# Editing a minibinder against a Sphingomonadales DUF6265 protein

The target was a DUF6265 domain-containing protein from Sphingomonadales.

Target sequence: MLLLALVIAAPTPDLGWLAGSWTAEDGSRWTQETWSAQRGGVLLGTGLSGNGEVAKSFEFMRIAPDAEGRLVFWGSPEGKAPVAFRWEAGAAGEAVFVNAAHDYPQRIAYRRDGPALIATISLADGSRAQSWRYTRDK

Starting binder sequence: QERLDFNAGFTPFAAQMYFLRLLREGGPEVDEAIRRLEPYMSPSERQRFREARRRGDDDAVGSILFAAWIDYRRAQR

This is the structural model for those sequences.
């Protein structure tokens, strides 16, 4: 008699805490990220940055599950062909996406710090890190 | 020198696009900026940088320049 084992895919991580409109400023320079509410595992995002009254660059992003239900972050600066970063399991309240084959970044991480959203990019081992502390837009 | 003195308030992908636009401008100031960044590349990054430049892979070139600039900026402190 053959016993069939039930294979249950891991649940899609809950990234509802990422959703919102977020801004980081440093003097006259500013950066904005937006993320839609998560639905069907998917979040759609945008980035916009500039200096004073001049917008300098934009990007489109998405976080979406693959066929196995594992989240993938897709970054598309200036609408160019997207680069995929795969979910890395970690601490609750943190989302980490990795592509060790990319030149830079190789690691993208998001977490909340109270009302703030912290975004960090780095090499895969965490070196050459750069972080932004975002405030939720009113 | 001044081409490398920009505020790090940009998003990571926005900063990569800055280096791509700088490369498209070209000229002796751009060549000097690249020369100042090359020592901050690892040996493998330097090899990939030269290969990416030869094949016109601007995305790879921009990514490698930005990563080197992070270390360059820290060394200016």
């Amino acid at each position: 008699m053959l016993l069939l084992a039930l294979v249950i895919a891991a649940p899609t991580p809950d990234l509802g805490w990422l959703a919102g409109s977020w801004t980081a400023e440093d003097g006259s320079r500013w950066t904005q990220e937006t993320w839609s509410a998560q639905r069907g595992g998917v979040l759609l995002g945008t980035g916009l940055s500039g200096n004073g009254e001049v917008a300098k660059s934009f990007e489109f992003m998405r976080i979406a599950p693959d066929a196995e239900g594992r989240l993938v972050f897709w970054g598309s600066p200036e609408g160019k062909a997207p680069v995929a970063f795969r979910w890395e399991a970690g601490a609750a309240g943190e989302a980490v996406f990795v592509n060790a084959a990319h030149d830079y970044p190789q690691r993208i991480a998001y977490r909340r710090d109270g009302p703030a959203l912290i975004a960090t990019i780095s090499l895969a081992d965490g070196s050459r890190a750069q972080s932004w502390r975002y405030t939720r837009d009113k | 020198q001044e081409r490398l003195d920009f505020n790090a308030g940009f998003t990571p992908f926005a900063a990569q696009m800055y280096f791509l636009r700088l490369l498209r401008e070209g000229g002796p100031e751009v060549d000097e900026a690249i020369r100042r960044l090359e020592p901050y590349m690892s040996p493998s990054e330097r090899q990939r940088f030269r290969e990416a430049r030869r094949r016109g892979d601007d995305d790879a070139v921009g990514s490698i320049l930005f990563a080197a600039w992070i270390d360059y900026r820290r060394a200016q402190r």

All structures and binding outcomes described here were predicted by computation, and none was measured in an experiment.

## T11->Y + F13->M

The starting binder served as the first reference, the best design so far. In its N-terminal loop, T11 lay against target T31 and made a backbone hydrogen bond to it, while F13 contacted target E59, P77, P105 and I108. Replacing them with tyrosine and methionine gave a predicted loss, and the reference was unchanged. The variant could not be placed reliably on the target, leaving the cause open.

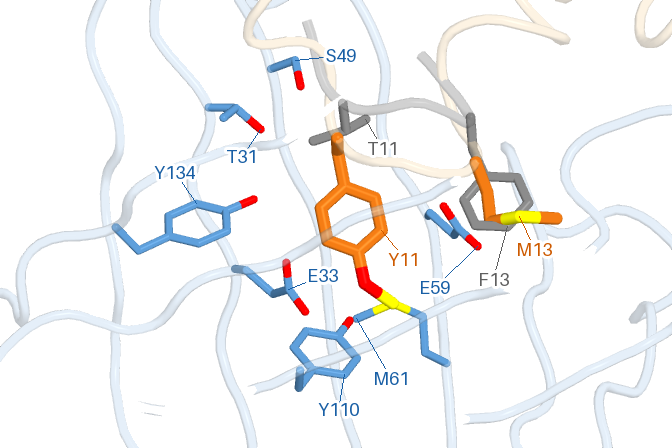
Binder edits T11->Y + F13->M near target T31, S49 and E59, with old side chains gray, new ones orange and target residues blue. Throughout, dashed lines are the polar contacts of just the one model drawn; the text follows the consensus of the predictions, so the two can differ.

## F13->M

This variant changed only binder F13, exchanging the ring that lay against target E59, P77, P105 and I108 for a flexible thioether chain. The edit was predicted to be roughly neutral and was not kept. No dependable pose emerged, but the comparison suggested that the bulky tyrosine at position 11 had driven the preceding loss.

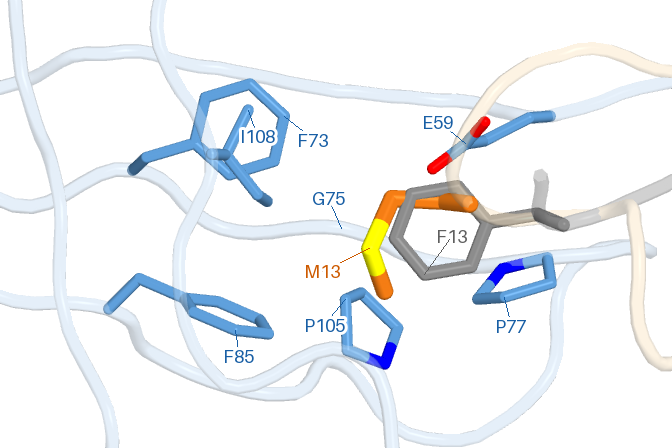
Binder edit F13->M among target E59, F73, P77, P105 and I108.

## F10->Y + L20->T

Binder F10 rested on target S49 and made a backbone hydrogen bond to W132, while binder L20, in helix 1, only grazed target K80. With tyrosine and threonine in their places, the modelled interaction got stronger, and this variant became the reference.

Y10 kept the backbone bond but no longer rested on S49, and T20 remained peripheral. These contacts did not explain the gain, and neither edit was tested alone.

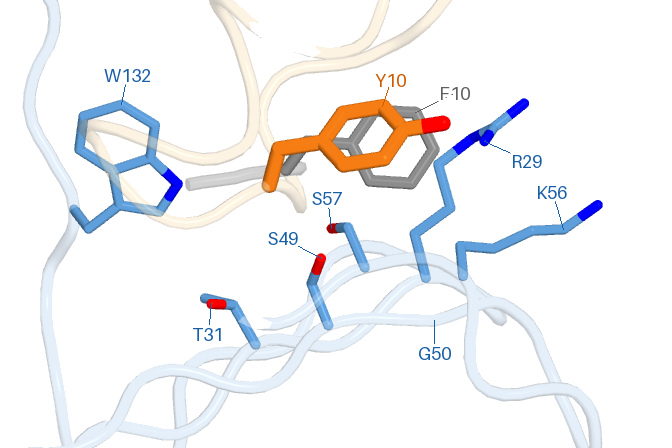
Binder edit F10->Y near target T31, S49, S57 and W132.

## A14->L + R21->W + R73->N

In binder helix 1, A14 made a backbone hydrogen bond to target E59, and R21 formed a salt bridge with target E78. In helix 4, R73 hydrogen-bonded to target Q130. Editing all three was predicted to be deleterious, so the reference stood.

The variant's binding mode was uncertain. Crowding by leucine and removal of the arginines' polar contacts were both plausible causes, but could not be separated.

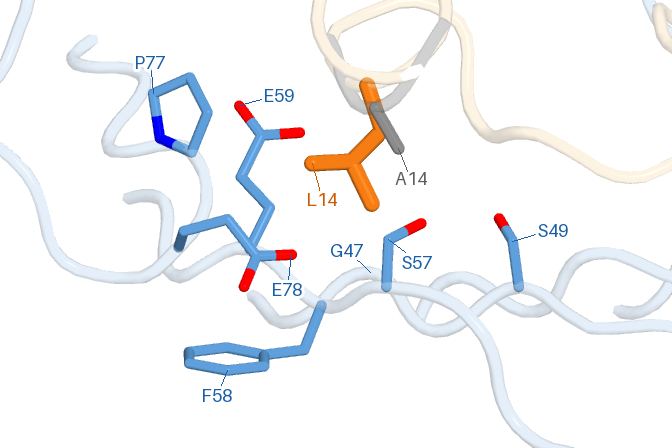
Binder edit A14->L near target S57, F58 and E59.

## A8->P

Proline replaced binder A8, a loop residue whose backbone hydrogen-bonded to target W132. The result was a predicted loss, and alanine stayed. There was no trustworthy pose to inspect. Proline lacks an amide hydrogen and restricts backbone rotation, either of which might have hindered the loop's fit.

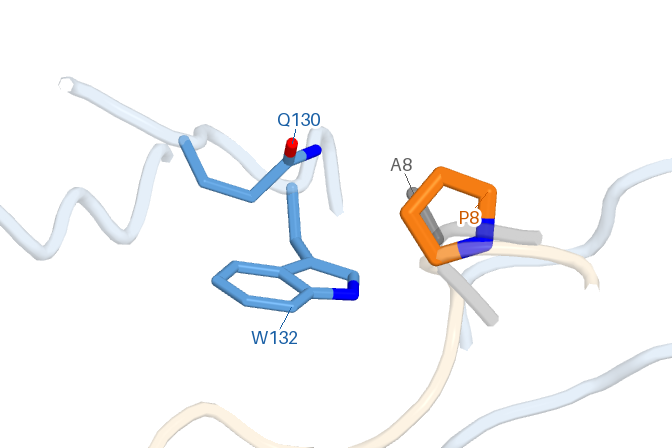
Binder edit A8->P beside target Q130 and W132.

## T11->G + A14->S

In the reference, binder T11 contacted target G47 and hydrogen-bonded to E59 and, through its backbone, to T31. The backbone of binder A14 also bonded to target E59. Substituting glycine and serine brought a predicted gain, and both were carried forward.

G11 now made a backbone hydrogen bond to target S49, while S14 kept the E59 bond and added one to target S57. Binder A8, P12 and F13 lost contacts with target W132, I121 and P77, respectively. Glycine may have let the loop settle differently while serine supplied a small polar anchor, although their separate contributions were unknown.

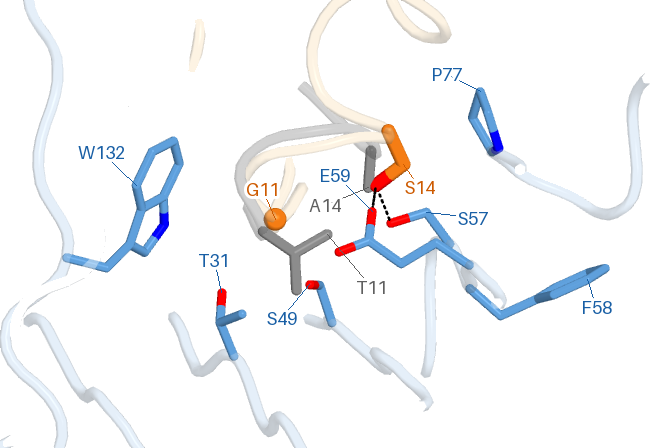
Binder edits T11->G + A14->S near target T31, S49, S57 and E59.

## S63->V

Binder S63, in helix 4, sat against target Y104 and hydrogen-bonded to its backbone. The modelled interaction got weaker with valine, and the edit was dropped. V63 touched target D103 and Y104 but had no hydroxyl to offer, and the added packing apparently did not compensate for removing a polar group here.

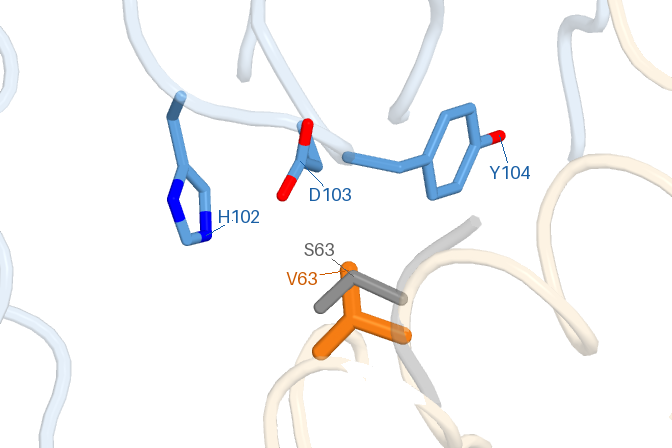
Binder edit S63->V beside target H102, D103 and Y104.

## F13->M in the edited loop

Methionine was again placed at binder position 13, now in a loop carrying Y10 and G11 and followed by S14. Here F13 contacted target E59, F73 and I108, with a backbone hydrogen bond to E59. The edit was predicted to be beneficial and entered the reference.

M13 preserved those contacts and also reached target G75, suggesting that a flexible chain followed the pocket more closely than a rigid ring. Since the same edit had earlier been neutral, its value evidently depended on the intervening changes.

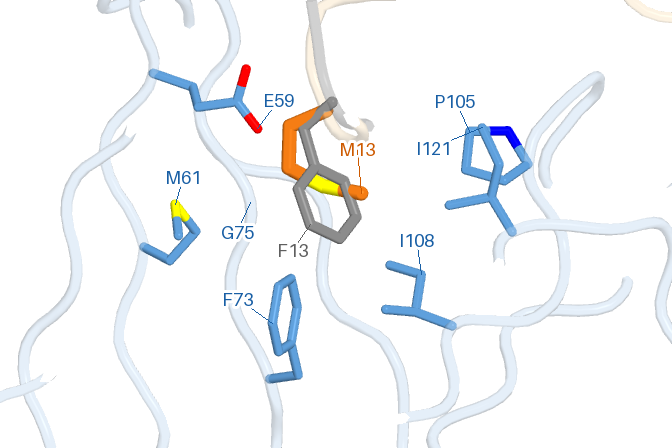
Binder edit F13->M among target E59, F73, G75 and I108.

## I70->Y

Binder I70, in helix 4, leaned on target R128. Tyrosine at this position produced a large predicted loss, and isoleucine was retained. No reliable arrangement of the complex was found. One possibility was that the long aromatic side chain did not fit between the helix and the target loop.

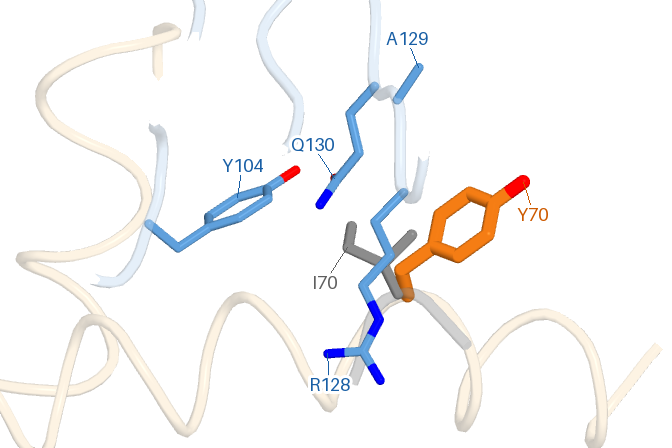
Binder edit I70->Y near target Y104, R128, A129 and Q130.

## P12->V

Valine replaced binder P12, a loop residue lying against target W132. The modelled interaction got stronger, making this variant the reference.

V12 contacted target I121 as well as W132 and formed a backbone hydrogen bond to E59. Valine probably helped by providing an amide hydrogen while remaining compact and hydrophobic. Further along the loop, binder F6 and N7 gained backbone bonds to target R29 and N51, and A8 met target G50. In exchange, binder Y10 and S14 lost contacts with target S57, as did M13 with target I108.

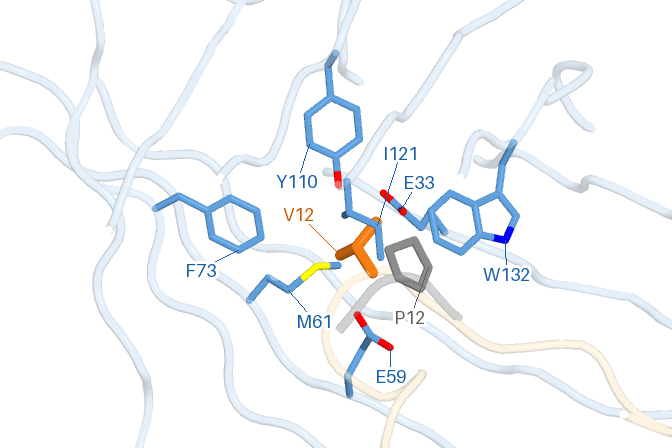
Binder edit P12->V near target E59, I121 and W132.

## D58->F

Binder D58, in helix 4, had no persistent contact with the target. Changing it to phenylalanine was predicted to be deleterious, and aspartate stayed.

The new ring found no steady partner either, while the binder loop lost its recent contacts at F6, N7 and A8 and returned to target S57. Local contacts did not explain the outcome; an indirect effect of altered charge or helix stability was possible.

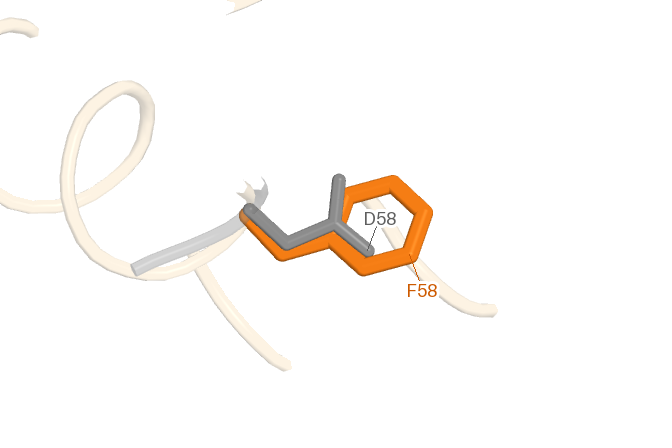
Binder edit D58->F, with no target residue close enough to be drawn.

## A60->S + S63->Q + F66->L

These edits lay along binder helix 4. A60 scarcely reached target D103, S63 touched target Y104 and bonded to its backbone, and F66 also rested on Y104. Together the edits yielded a predicted gain, and all were adopted.

S60 hydrogen-bonded to target D103, Q63 extended across H102, D103 and Y104, and L66 maintained contact with Y104. Elsewhere, binder N7 and S14 gained hydrogen bonds to target N51 and S57, while I70 left Y104. The former serine bond at position 63 was thus dispensable in this combination. Broader polar coverage of the target loop may have compensated, but no single edit could be credited.

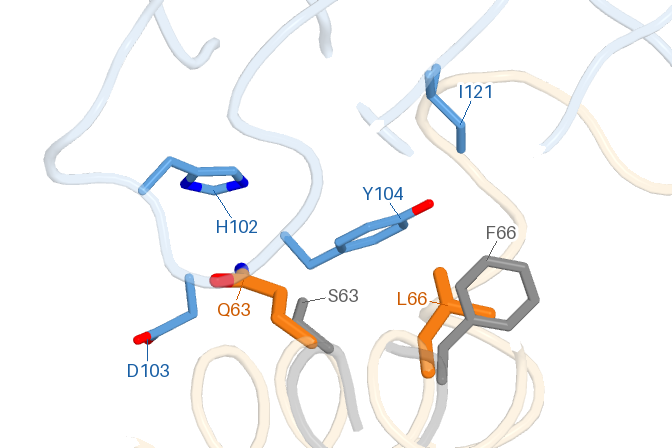
Binder edits S63->Q + F66->L near target H102, D103, Y104 and I121.

## G9->V + M17->Q

Binder G9 shared a backbone-to-backbone hydrogen bond with target G50, and M17, in helix 1, lay across target P77, E78 and K80. With valine and glutamine, the modelled interaction got much weaker, and the reference was kept. The variant's placement was unresolved. Added bulk in the loop, a more polar side chain against P77, or both could have been responsible.

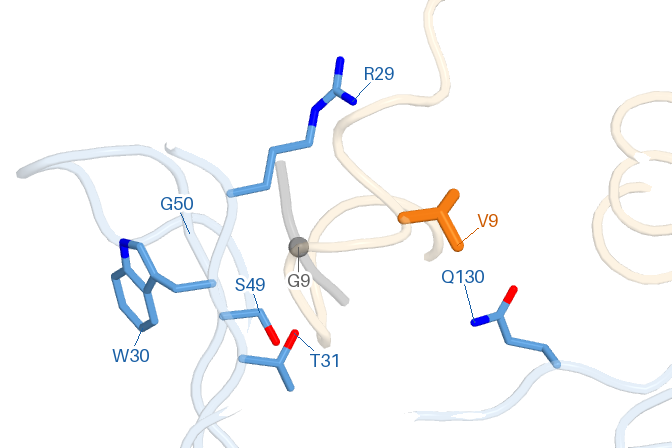
Binder edit G9->V near target R29, S49 and G50, with the variant laid onto the earlier design's pose.

## N7->M

Binder N7 held target N51 through both backbone and side-chain hydrogen bonds. Methionine here was predicted to be strongly deleterious and was not retained.

M7 lay against target Q130 and W132 instead. Binder A8 moved from target G50 and K56 to R29, and G9 lost its backbone pairing with G50. The asparagine had probably helped to hold the loop in register, a role that new contacts elsewhere did not replace.

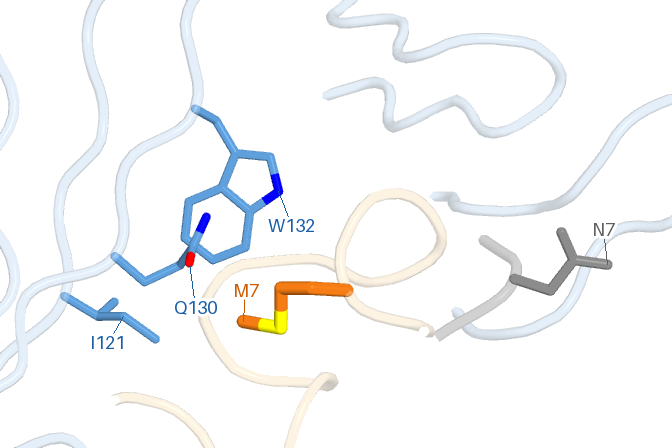
Binder edit N7->M near target I121, Q130 and W132, with the old binder laid onto the new pose.

## G9->V + I70->V

Valine replaced both binder G9, the backbone partner of target G50, and binder I70, which contacted target R128. A large predicted loss followed, leaving the reference in place.

V70 still touched R128. V9 met target R29 and bonded through its backbone to S49 instead of G50, while binder D5, N7 and A8 lost contacts with target R29, N51 and G50, respectively. Both variants containing G9->V had fared badly, suggesting that a branched side chain disrupted the loop, although that edit was never isolated.

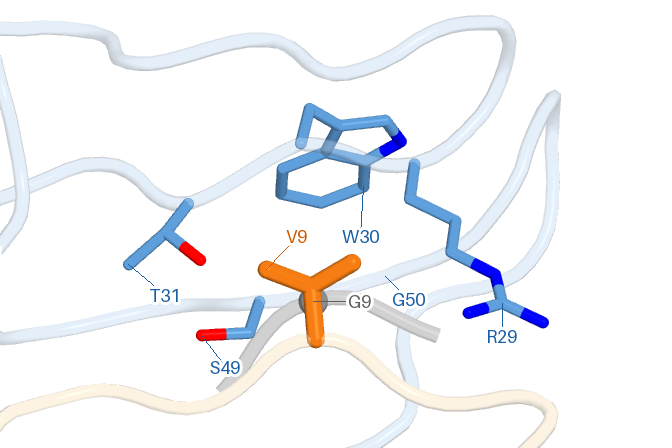
Binder edit G9->V beside target R29, T31, S49 and G50.

## Q16->M

Binder Q16, in helix 1, made only glancing contact with target P77, H102 and Y104. On substitution with methionine the modelled interaction got weaker, so glutamine remained.

M16 packed against target P77, H102 and P105, but the binder loop shifted. F6 and N7 lost their hydrogen bonds to target R29 and N51 as new contacts formed with target Q130 and S57. Closer local packing seemed to have come at the expense of the loop's alignment.

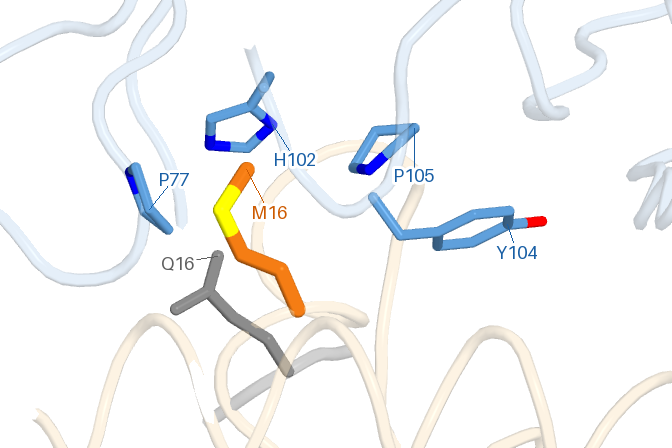
Binder edit Q16->M among target P77, H102, Y104 and P105.

## The resulting design

The best design was the reference established by A60->S + S63->Q + F66->L, which also carried F10->Y + T11->G + P12->V + F13->M + A14->S + L20->T. It showed a large predicted gain over the starting binder, and its interface was modelled with confidence.

Final binder sequence: QERLDFNAGYGVMSAQMYFTRLLREGGPEVDEAIRRLEPYMSPSERQRFREARRRGDDDSVGQILLAAWIDYRRAQR

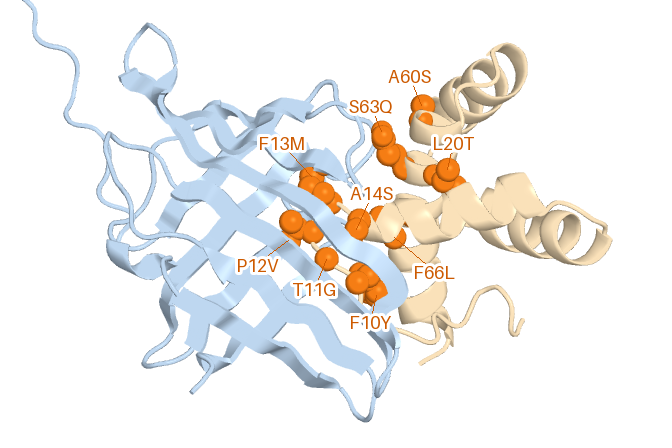
The whole final complex, with the target pale blue, the binder pale orange and side chains that differ from the start as orange spheres.

## What the target wanted from a binder

The predictions favored a binder loop, spanning positions 6 to 13, whose backbone could hydrogen-bond along the target's strands. The preferred loop had asparagine at 7 for target N51, glycines at 9 and 11, and tyrosine at 10 against target Q130 and W132. Compact, hydrophobic valine at 12 met target I121 and W132. Once its surroundings had been edited, flexible methionine at 13 suited the pocket lined by target F73, G75, V83 and F85.

On helix 1, the favored design placed a small polar residue at 14 by target S57 and E59, methionine at 17 over P77, and arginine at 21 opposite E78. Helix 4 covered target H102 to Y104 with polar residues at 60 and 63 and leucine at 66, and set an aliphatic side chain at 70 against R128. Salt bridges from binder E45 and D71 to target R128, R48 to target D103, and D59 to target K80 were present in both the starting and final designs, though no edit tested them.

The predictions disfavored methionine at binder positions 7 and 16, proline at 8, phenylalanine at 58, valine at 63 and tyrosine at 70. Combined edits also argued, less directly, against bulk at 9 and 11. Added hydrophobic contact was not rewarded when the loop lost its hydrogen-bonded alignment with the target.